# Loop changes in a nanobody against a Micromonosporaceae peptidase domain

The surface covered by the binder combines an acidic loop near the target's N-terminus, hydrophobic side chains on its strands, and scattered charged residues. The target is a peptidase S24/S26A/S26B/S26C domain-containing protein from Micromonosporaceae, possibly represented here by a single domain. The binder is a nanobody (VHH) of 114 residues.

Target sequence: MTIPADQDPDDELALPEALVGHGTLFALTVRGDSMIGAAIRDGDIVVVRRQQTADSGDIVAALVDGETTVAGYRVRDGRAELVPRNPAYDAIPGEGAEILGKVVSVVRRI

Starting nanobody sequence: QVQLVESGGGLVQVGGSLRLSCVVSGSTSNILFVGWYRQAPGKRREMVADILGTSEPEYAGSVKGRFTISRDNAKKTSYLQMNNVKPEDTGVYYCRLILRKLYWGQGTQVTVSS

Predicted structure:
Amino acid sequence: MTIPADQDPDDELALPEALVGHGTLFALTVRGDSMIGAAIRDGDIVVVRRQQTADSGDIVAALVDGETTVAGYRVRDGRAELVPRNPAYDAIPGEGAEILGKVVSVVRRI
Amino acid sequence: QVQLVESGGGLVQVGGSLRLSCVVSGSTSNILFVGWYRQAPGKRREMVADILGTSEPEYAGSVKGRFTISRDNAKKTSYLQMNNVKPEDTGVYYCRLILRKLYWGQGTQVTVSS
Repeated sequence: MTIPADQDPDDELALPEALVGHGTLFALTVRGDSMIGAAIRDGDIVVVRRQQTADSGDIVAALVDGETTVAGYRVRDGRAELVPRNPAYDAIPGEGAEILGKVVSVVRRI
Repeated sequence: QVQLVESGGGLVQVGGSLRLSCVVSGSTSNILFVGWYRQAPGKRREMVADILGTSEPEYAGSVKGRFTISRDNAKKTSYLQMNNVKPEDTGVYYCRLILRKLYWGQGTQVTVSS
């Protein structure tokens, strides 16, 4: 199973389905440290299952202000929030964010 | 500076065909997502077709079987082939791209006449 990565147009990841599951998958390279509390670090690759909704507690890839962002997803008092997994970062209102999908795996080259 | 240039819009007869193009310049990054959206007067912008990663294209039900989205990665170009057009296909068609950031084209008008 091959999943396109966003770092090089010709790059693809070969990952077993048992690891990533099925569905429409894509990969993003994480920049920065906003998710270190979830053990997702700068340079990690997150495998994302395409979907337009998420449940509270999921980690999602989303568009926020026109930029791709990886964050926790939380619903509180009927309102969605994007929650970085790093206390140095504030929660982001979920209104206007577009969910691209749910993170289902993290891949790191050591 | 990423630029999107849409072309191929215009007047087309009911039942005819038209091919829209969206050319990306100013970036060497891979394209995560390419999509075509349309907006008729007084309506919300709606998805027509998209490709995410290397997945099979997805289509709005109203165009499935009539429209085909494709892309040429070497030319950084997305195409929307519109066949058997209907009056309800009239609207401004926008190219939507995600590299790291979201980009929209300025739109190209498609007018279907009887």

Numbering is sequential along each chain and follows no antibody scheme. All structures and reported effects come from computational prediction, not measurement. Every change is made in the nanobody, and each design is compared with its parent, the best design up to that point.

## 1. L32I, I98V, K101Y

L32I, I98V and K101Y, when placed in the parent, shift predicted binding unfavorably. In the parent, L32 in CDR1 lies against target F26 and L28. In CDR3, I98 touches target L63 and K101 forms a salt bridge with target E67. The variant has no reliable pose, so the effects of reshaping the hydrophobic side chains and removing the charge cannot be separated.

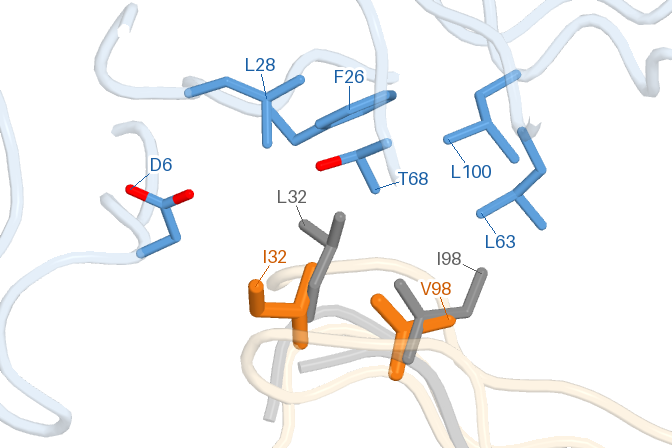
L32I and I98V laid onto the parent's pose near target F26, L28 and L63, with old side chains gray, new ones orange and target residues blue. Only one of the repeated predictions is pictured each time, with dashes for its possible hydrogen bonds; some don't hold up in repeat predictions, and the text doesn't count them.

## 2. D50G, R96G, I98V

The variant with D50G, R96G and I98V has lower predicted affinity than the parent. Binder D50 in CDR2 pairs with target R50, and binder R96 in CDR3 with target E98. Glycine can form neither salt bridge, which may explain why the complex is no longer modelled with confidence.

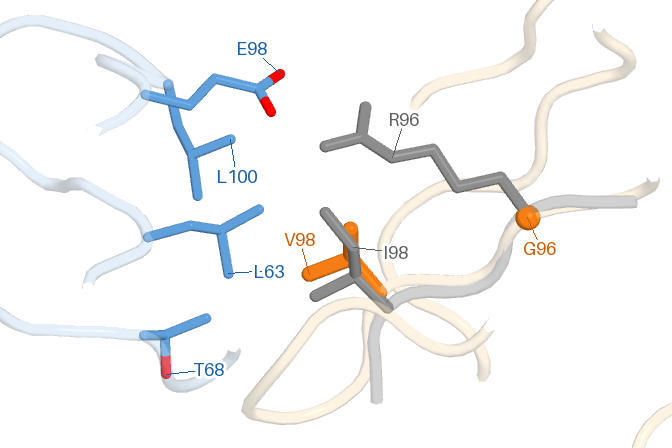
I98V and R96G overlaid on the parent's pose, with target L63 and E98.

## 3. T28V, R100D, K101Y

Of the parent and the T28V, R100D, K101Y variant, the better predicted binder is the parent. Binder T28 in CDR1 has no stable contact, whereas binder R100 in CDR3 rests against target R31, despite their like charges, and hydrogen bonds to the backbone of target T68. The variant's placement is uncertain. Turning this positive stretch negative may be costly near target E67.

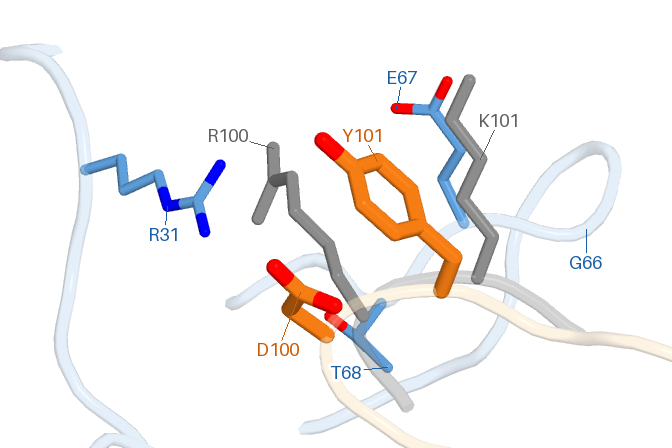
R100D and K101Y overlaid on the parent's pose, with target R31, E67 and T68.

## 4. S29Y, L99S, K101Y

If we introduce S29Y, L99S and K101Y, we see looser predicted binding. Neither S29 in CDR1 nor L99 in CDR3 touches the target consistently in the parent, so the clearest chemical loss is the pairing of K101 with target E67. With no dependable pose for the variant, that loss cannot be identified as the cause.

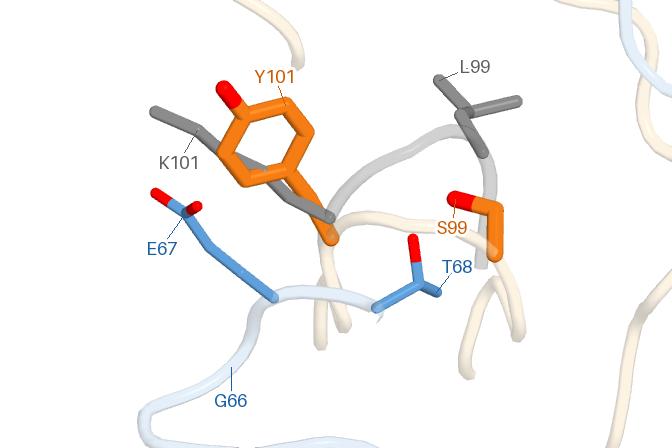
K101Y and L99S overlaid on the parent's pose, with target G66, E67 and T68.

## 5. S29G, N30D, L52Y

The binder with S29G, N30D and L52Y is a weaker predicted hit than the parent. N30 in CDR1 originally contacts target D8 and P9, while L52 in CDR2 sits against target F26 and R50. The variant's binding mode is unresolved. Aspartate could be repelled by the acidic loop, and tyrosine could be too large for the leucine's place.

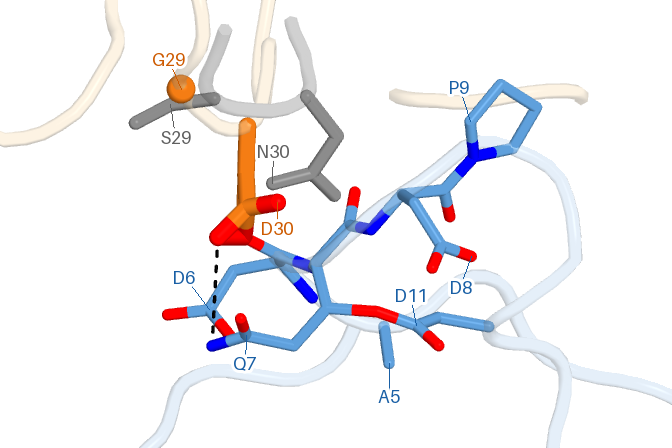
N30D and S29G beside the target loop containing D6, D8 and P9.

## 6. T28M, N30Q, L32G

Placing T28M, N30Q and L32G in the parent moves predicted binding in an unfavorable direction. Glutamine lengthens the amide side chain beside target D8 and P9, and glycine removes the leucine that covers target F26 and L28. No trustworthy pose emerges, but lost hydrophobic packing is a plausible contributor.

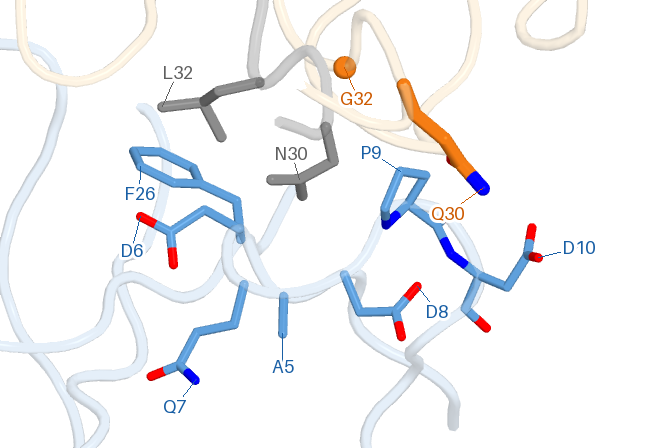
N30Q and L32G overlaid on the parent's pose, with target D8, P9 and F26.

## 7. D50N, G53Q, K101N

For the D50N, G53Q, K101N variant, computed affinity decreases relative to the parent. The asparagines remove the charges that pair with target R50 and E67. Glutamine adds bulk in CDR2, where G53 only grazes target P4. Either effect could matter, and the model cannot place the variant with confidence.

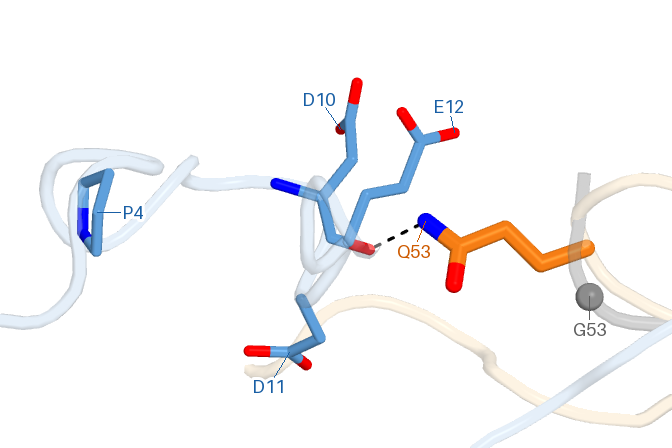
G53Q near target P4, D10, D11 and E12.

## 8. T28S, K101F, L102W

Between the parent and the T28S, K101F, L102W variant, the parent is expected to bind better. L102 in CDR3 lies against target G66, and their backbones share a hydrogen bond. Adjacent large aromatics might disturb this close approach, although the variant's pose is too uncertain to show it. The starting design remains the parent.

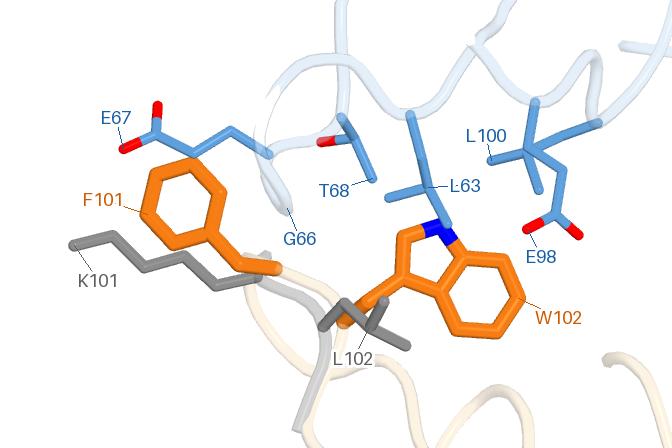
L102W and K101F overlaid on the parent's pose, with target L63, G66 and E67.

## 9. T28V, P57T, I98V

Introducing T28V, P57T and I98V gives tighter predicted binding. Binder positions 28 and 57 (in CDR2) lack stable contacts before and after, and V98 keeps the contact with target L63. The pose shifts, however: binder F33 now meets target F26 and R50, binder E56 reaches target T24, and K101 loses its salt bridge with target E67.

The smaller valine or the removal of proline may let the loops settle differently, but no change is isolated. All three are carried forward.

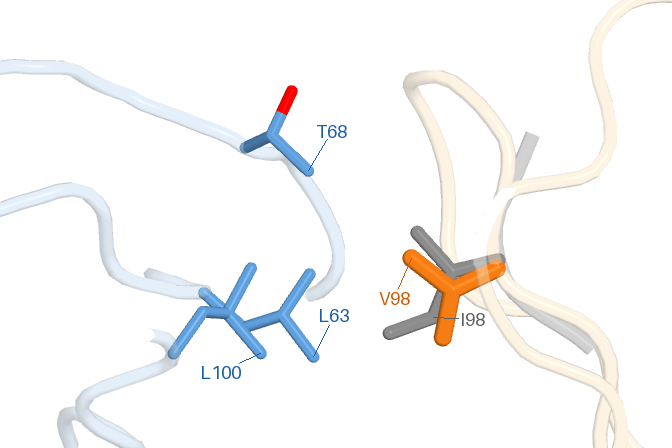
I98V with target L63, T68 and L100.

## 10. E56D, L99S, K101Y

The binder with E56D, L99S and K101Y is a far stronger predicted hit than the parent. The new side chains keep the old contacts: D56 with target T24, S99 marginally with target T68, and Y101 with target E67. Binder R100 gains a salt bridge with target E67, giving up its salt bridge with target D6 and its hydrogen bond to the backbone of target T29.

One interpretation is that R100 takes over the pairing once made by lysine, while tyrosine supplies a broad packing surface. L99S and K101Y also appear in design 4, so their value seems to depend on the accompanying residues. This design becomes the parent.

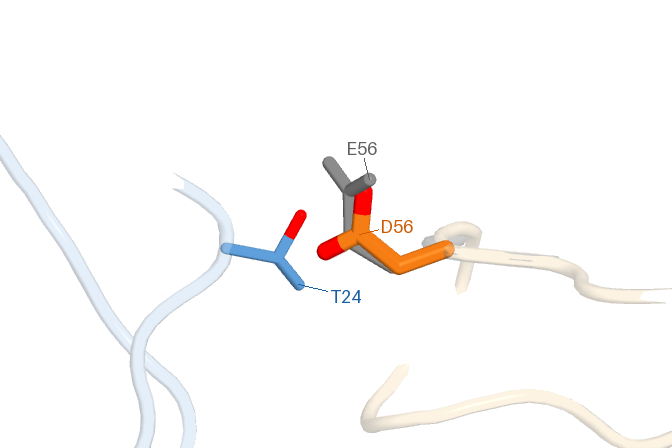
E56D beside target T24.

## 11. S29N, N30R, L52I

S29N, N30R and L52I, placed in the new parent, shift predicted binding very unfavorably. In the parent, binder S29 and N30 both hydrogen bond to target D8, and N30 also bonds to the backbone of target D6 and Q7. N29 only brushes the target. R30 bonds instead to the backbone of target A5, D8 and P9 and forms a salt bridge with target E12.

I52 touches target T24 in place of P4, F26 and R50. Binder L32 and E58 also lose packing against target P4 and R50, respectively. The added charge pair apparently cannot offset these losses.

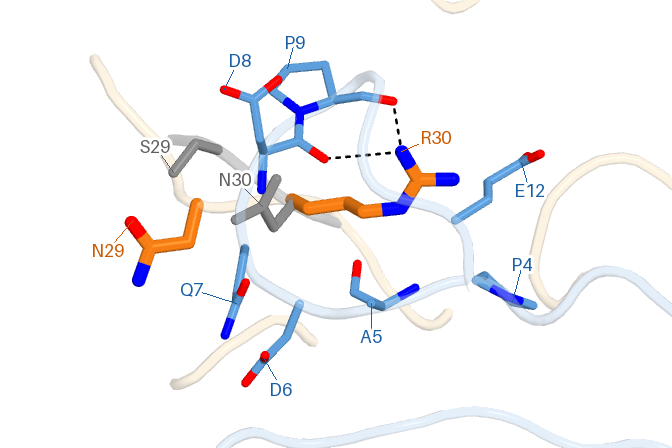
N30R and S29N with target D6, D8, P9 and E12.

## 12. N30E, R100Q, Y101N

The N30E, R100Q, Y101N variant has sharply lower predicted affinity than the parent. Glutamate brings a negative charge to the acidic loop, glutamine cannot form a salt bridge with target E67, and asparagine offers that residue less surface than tyrosine. No reliable pose is available to distinguish these possible costs.

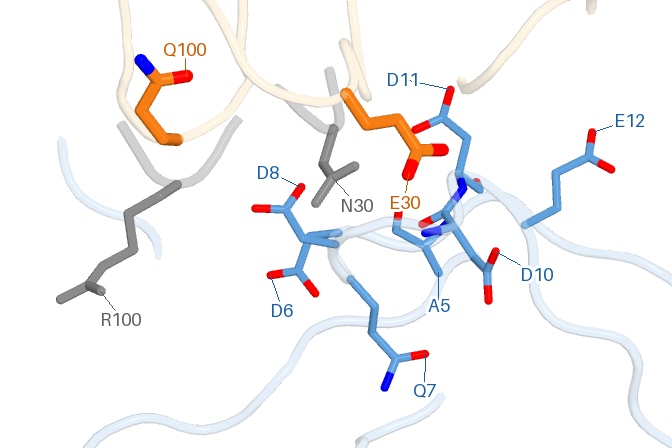
N30E and R100Q overlaid on the parent's pose, with target D6, Q7 and D8.

## 13. N30A, R96G, Y101R

Of the parent and the N30A, R96G, Y101R variant, the parent is predicted to bind much better. Alanine lacks the amide with which N30 engages the acidic loop, and glycine again removes the partner of target E98. Arginine at binder position 101 could in principle pair with target E67, but the complex is too poorly defined to tell.

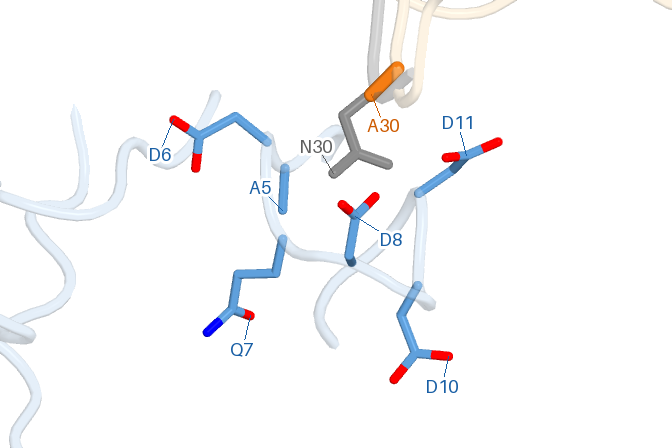
N30A overlaid on the parent's pose, with target D6, Q7 and D8.

## 14. D50W, V98R, L102R

If we introduce D50W, V98R and L102R, predicted binding becomes much looser. Tryptophan removes the acid facing target R50, while long, charged arginines replace the hydrophobic residues against target L63 and G66. Each is a plausible mismatch, though the variant's position on the target remains undetermined.

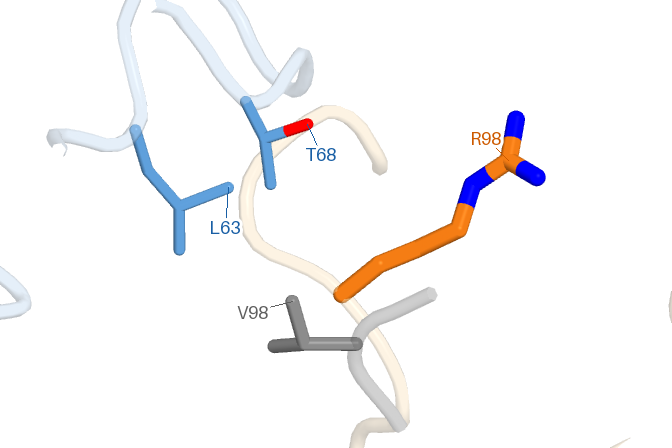
V98R overlaid on the parent's pose, with target L63 and T68.

## 15. V98I, S99L, Y101K

The binder with V98I, S99L and Y101K is a much weaker predicted hit than the parent. These changes restore the starting CDR3. The positions still touch target L63, T68 (marginally) and E67, respectively, so the contacts do not explain the drop. The comparison does support the parent's CDR3 residues as a group, since its other changes are all retained.

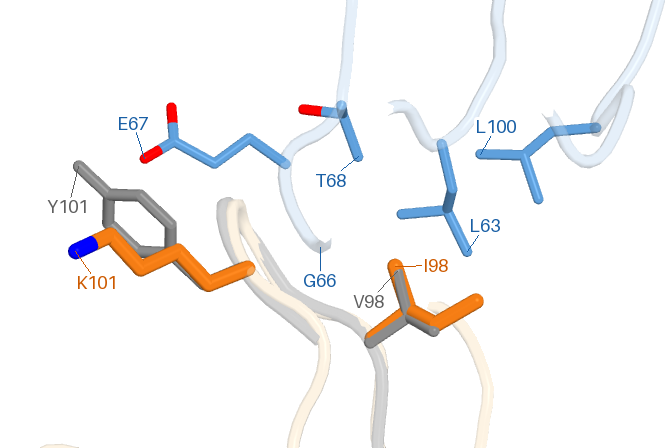
V98I and Y101K with target L63, E67 and T68.

## 16. S29F, L32I, D56N

S29F, L32I and D56N, when placed in the parent, leave predicted binding about where it was. F29 trades a hydrogen bond to target D8 for packing against target D6. I32 keeps target F26 and L28 but loses P4, A5 and D6, and N56 still touches target T24.

The pose shifts, with binder L52 losing target P4 and gaining T24, and binder N30 losing part of its hold on the acidic loop. Gains and losses may balance, and the parent is kept.

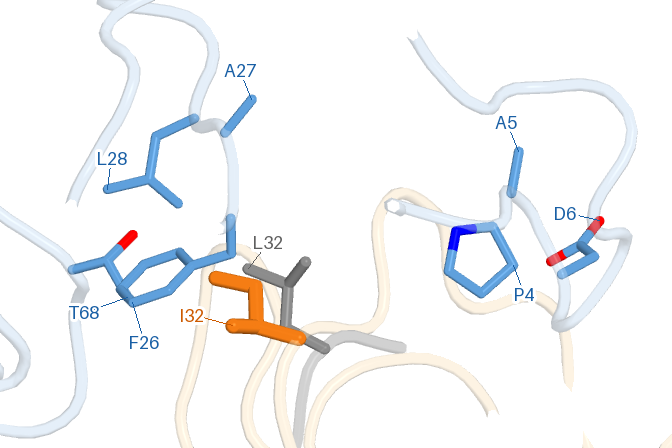
L32I with target P4, A5, D6, F26 and L28.

## 17. F33Y, S99Q, R100Y

For the F33Y, S99Q, R100Y variant, predicted affinity falls far below that of the parent. Y33 adds a hydroxyl to the CDR1 ring that contacts target F26 and R50, Q99 is longer than the serine near target T68, and Y100 cannot form a salt bridge with target E67. No credible pose results, leaving their separate contributions unknown.

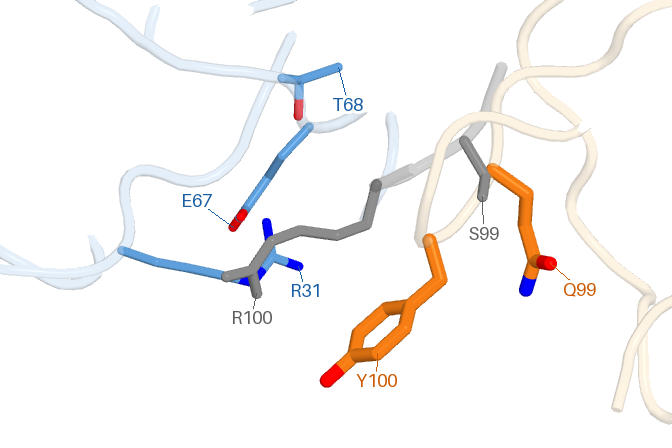
R100Y and S99Q overlaid on the parent's pose, with target R31, E67 and T68.

## The final design and the target's preferences

Design 10 is the best overall, carrying T28V, E56D, P57T, I98V, L99S and K101Y. It is predicted to bind far better than the starting nanobody, and its interface is modelled with moderate confidence.

Final nanobody sequence: QVQLVESGGGLVQVGGSLRLSCVVSGSVSNILFVGWYRQAPGKRREMVADILGTSDTEYAGSVKGRFTISRDNAKKTSYLQMNNVKPEDTGVYYCRLVSRYLYWGQGTQVTVSS

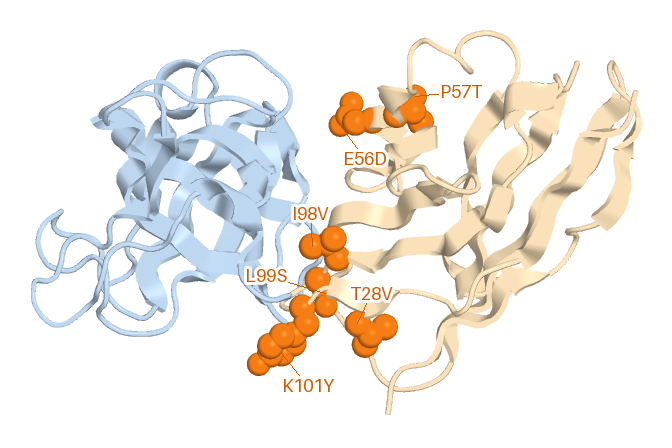
The final complex, with the target pale blue, the binder pale orange and side chains that differ from the start as orange spheres.

Because changes always come in groups, preferences at single positions are inferences. The predictions favor hydrophobic cover for target F26 from binder L32, F33 and L52, and a compact valine at binder position 98 against target L63. At the acidic loop they favor a neutral hydrogen-bonding residue, binder N30, with more latitude at binder positions 29, 32 and 56.

They also favor complementary charges: binder D50 and E58 for target R50, binder R96 for target E98, and binder R100 for target E67. In CDR3, the preferred arrangement has a small serine at 99 and a tyrosine at 101, with the backbones of R100 and L102 bonded to target T68 and G66.

The predictions argue against placing a charge at binder position 30, stripping the side chain from L32, or introducing arginine at the hydrophobic CDR3 contacts. They also argue against replacing binder D50, R96 or R100, since every design that does so is expected to bind more weakly.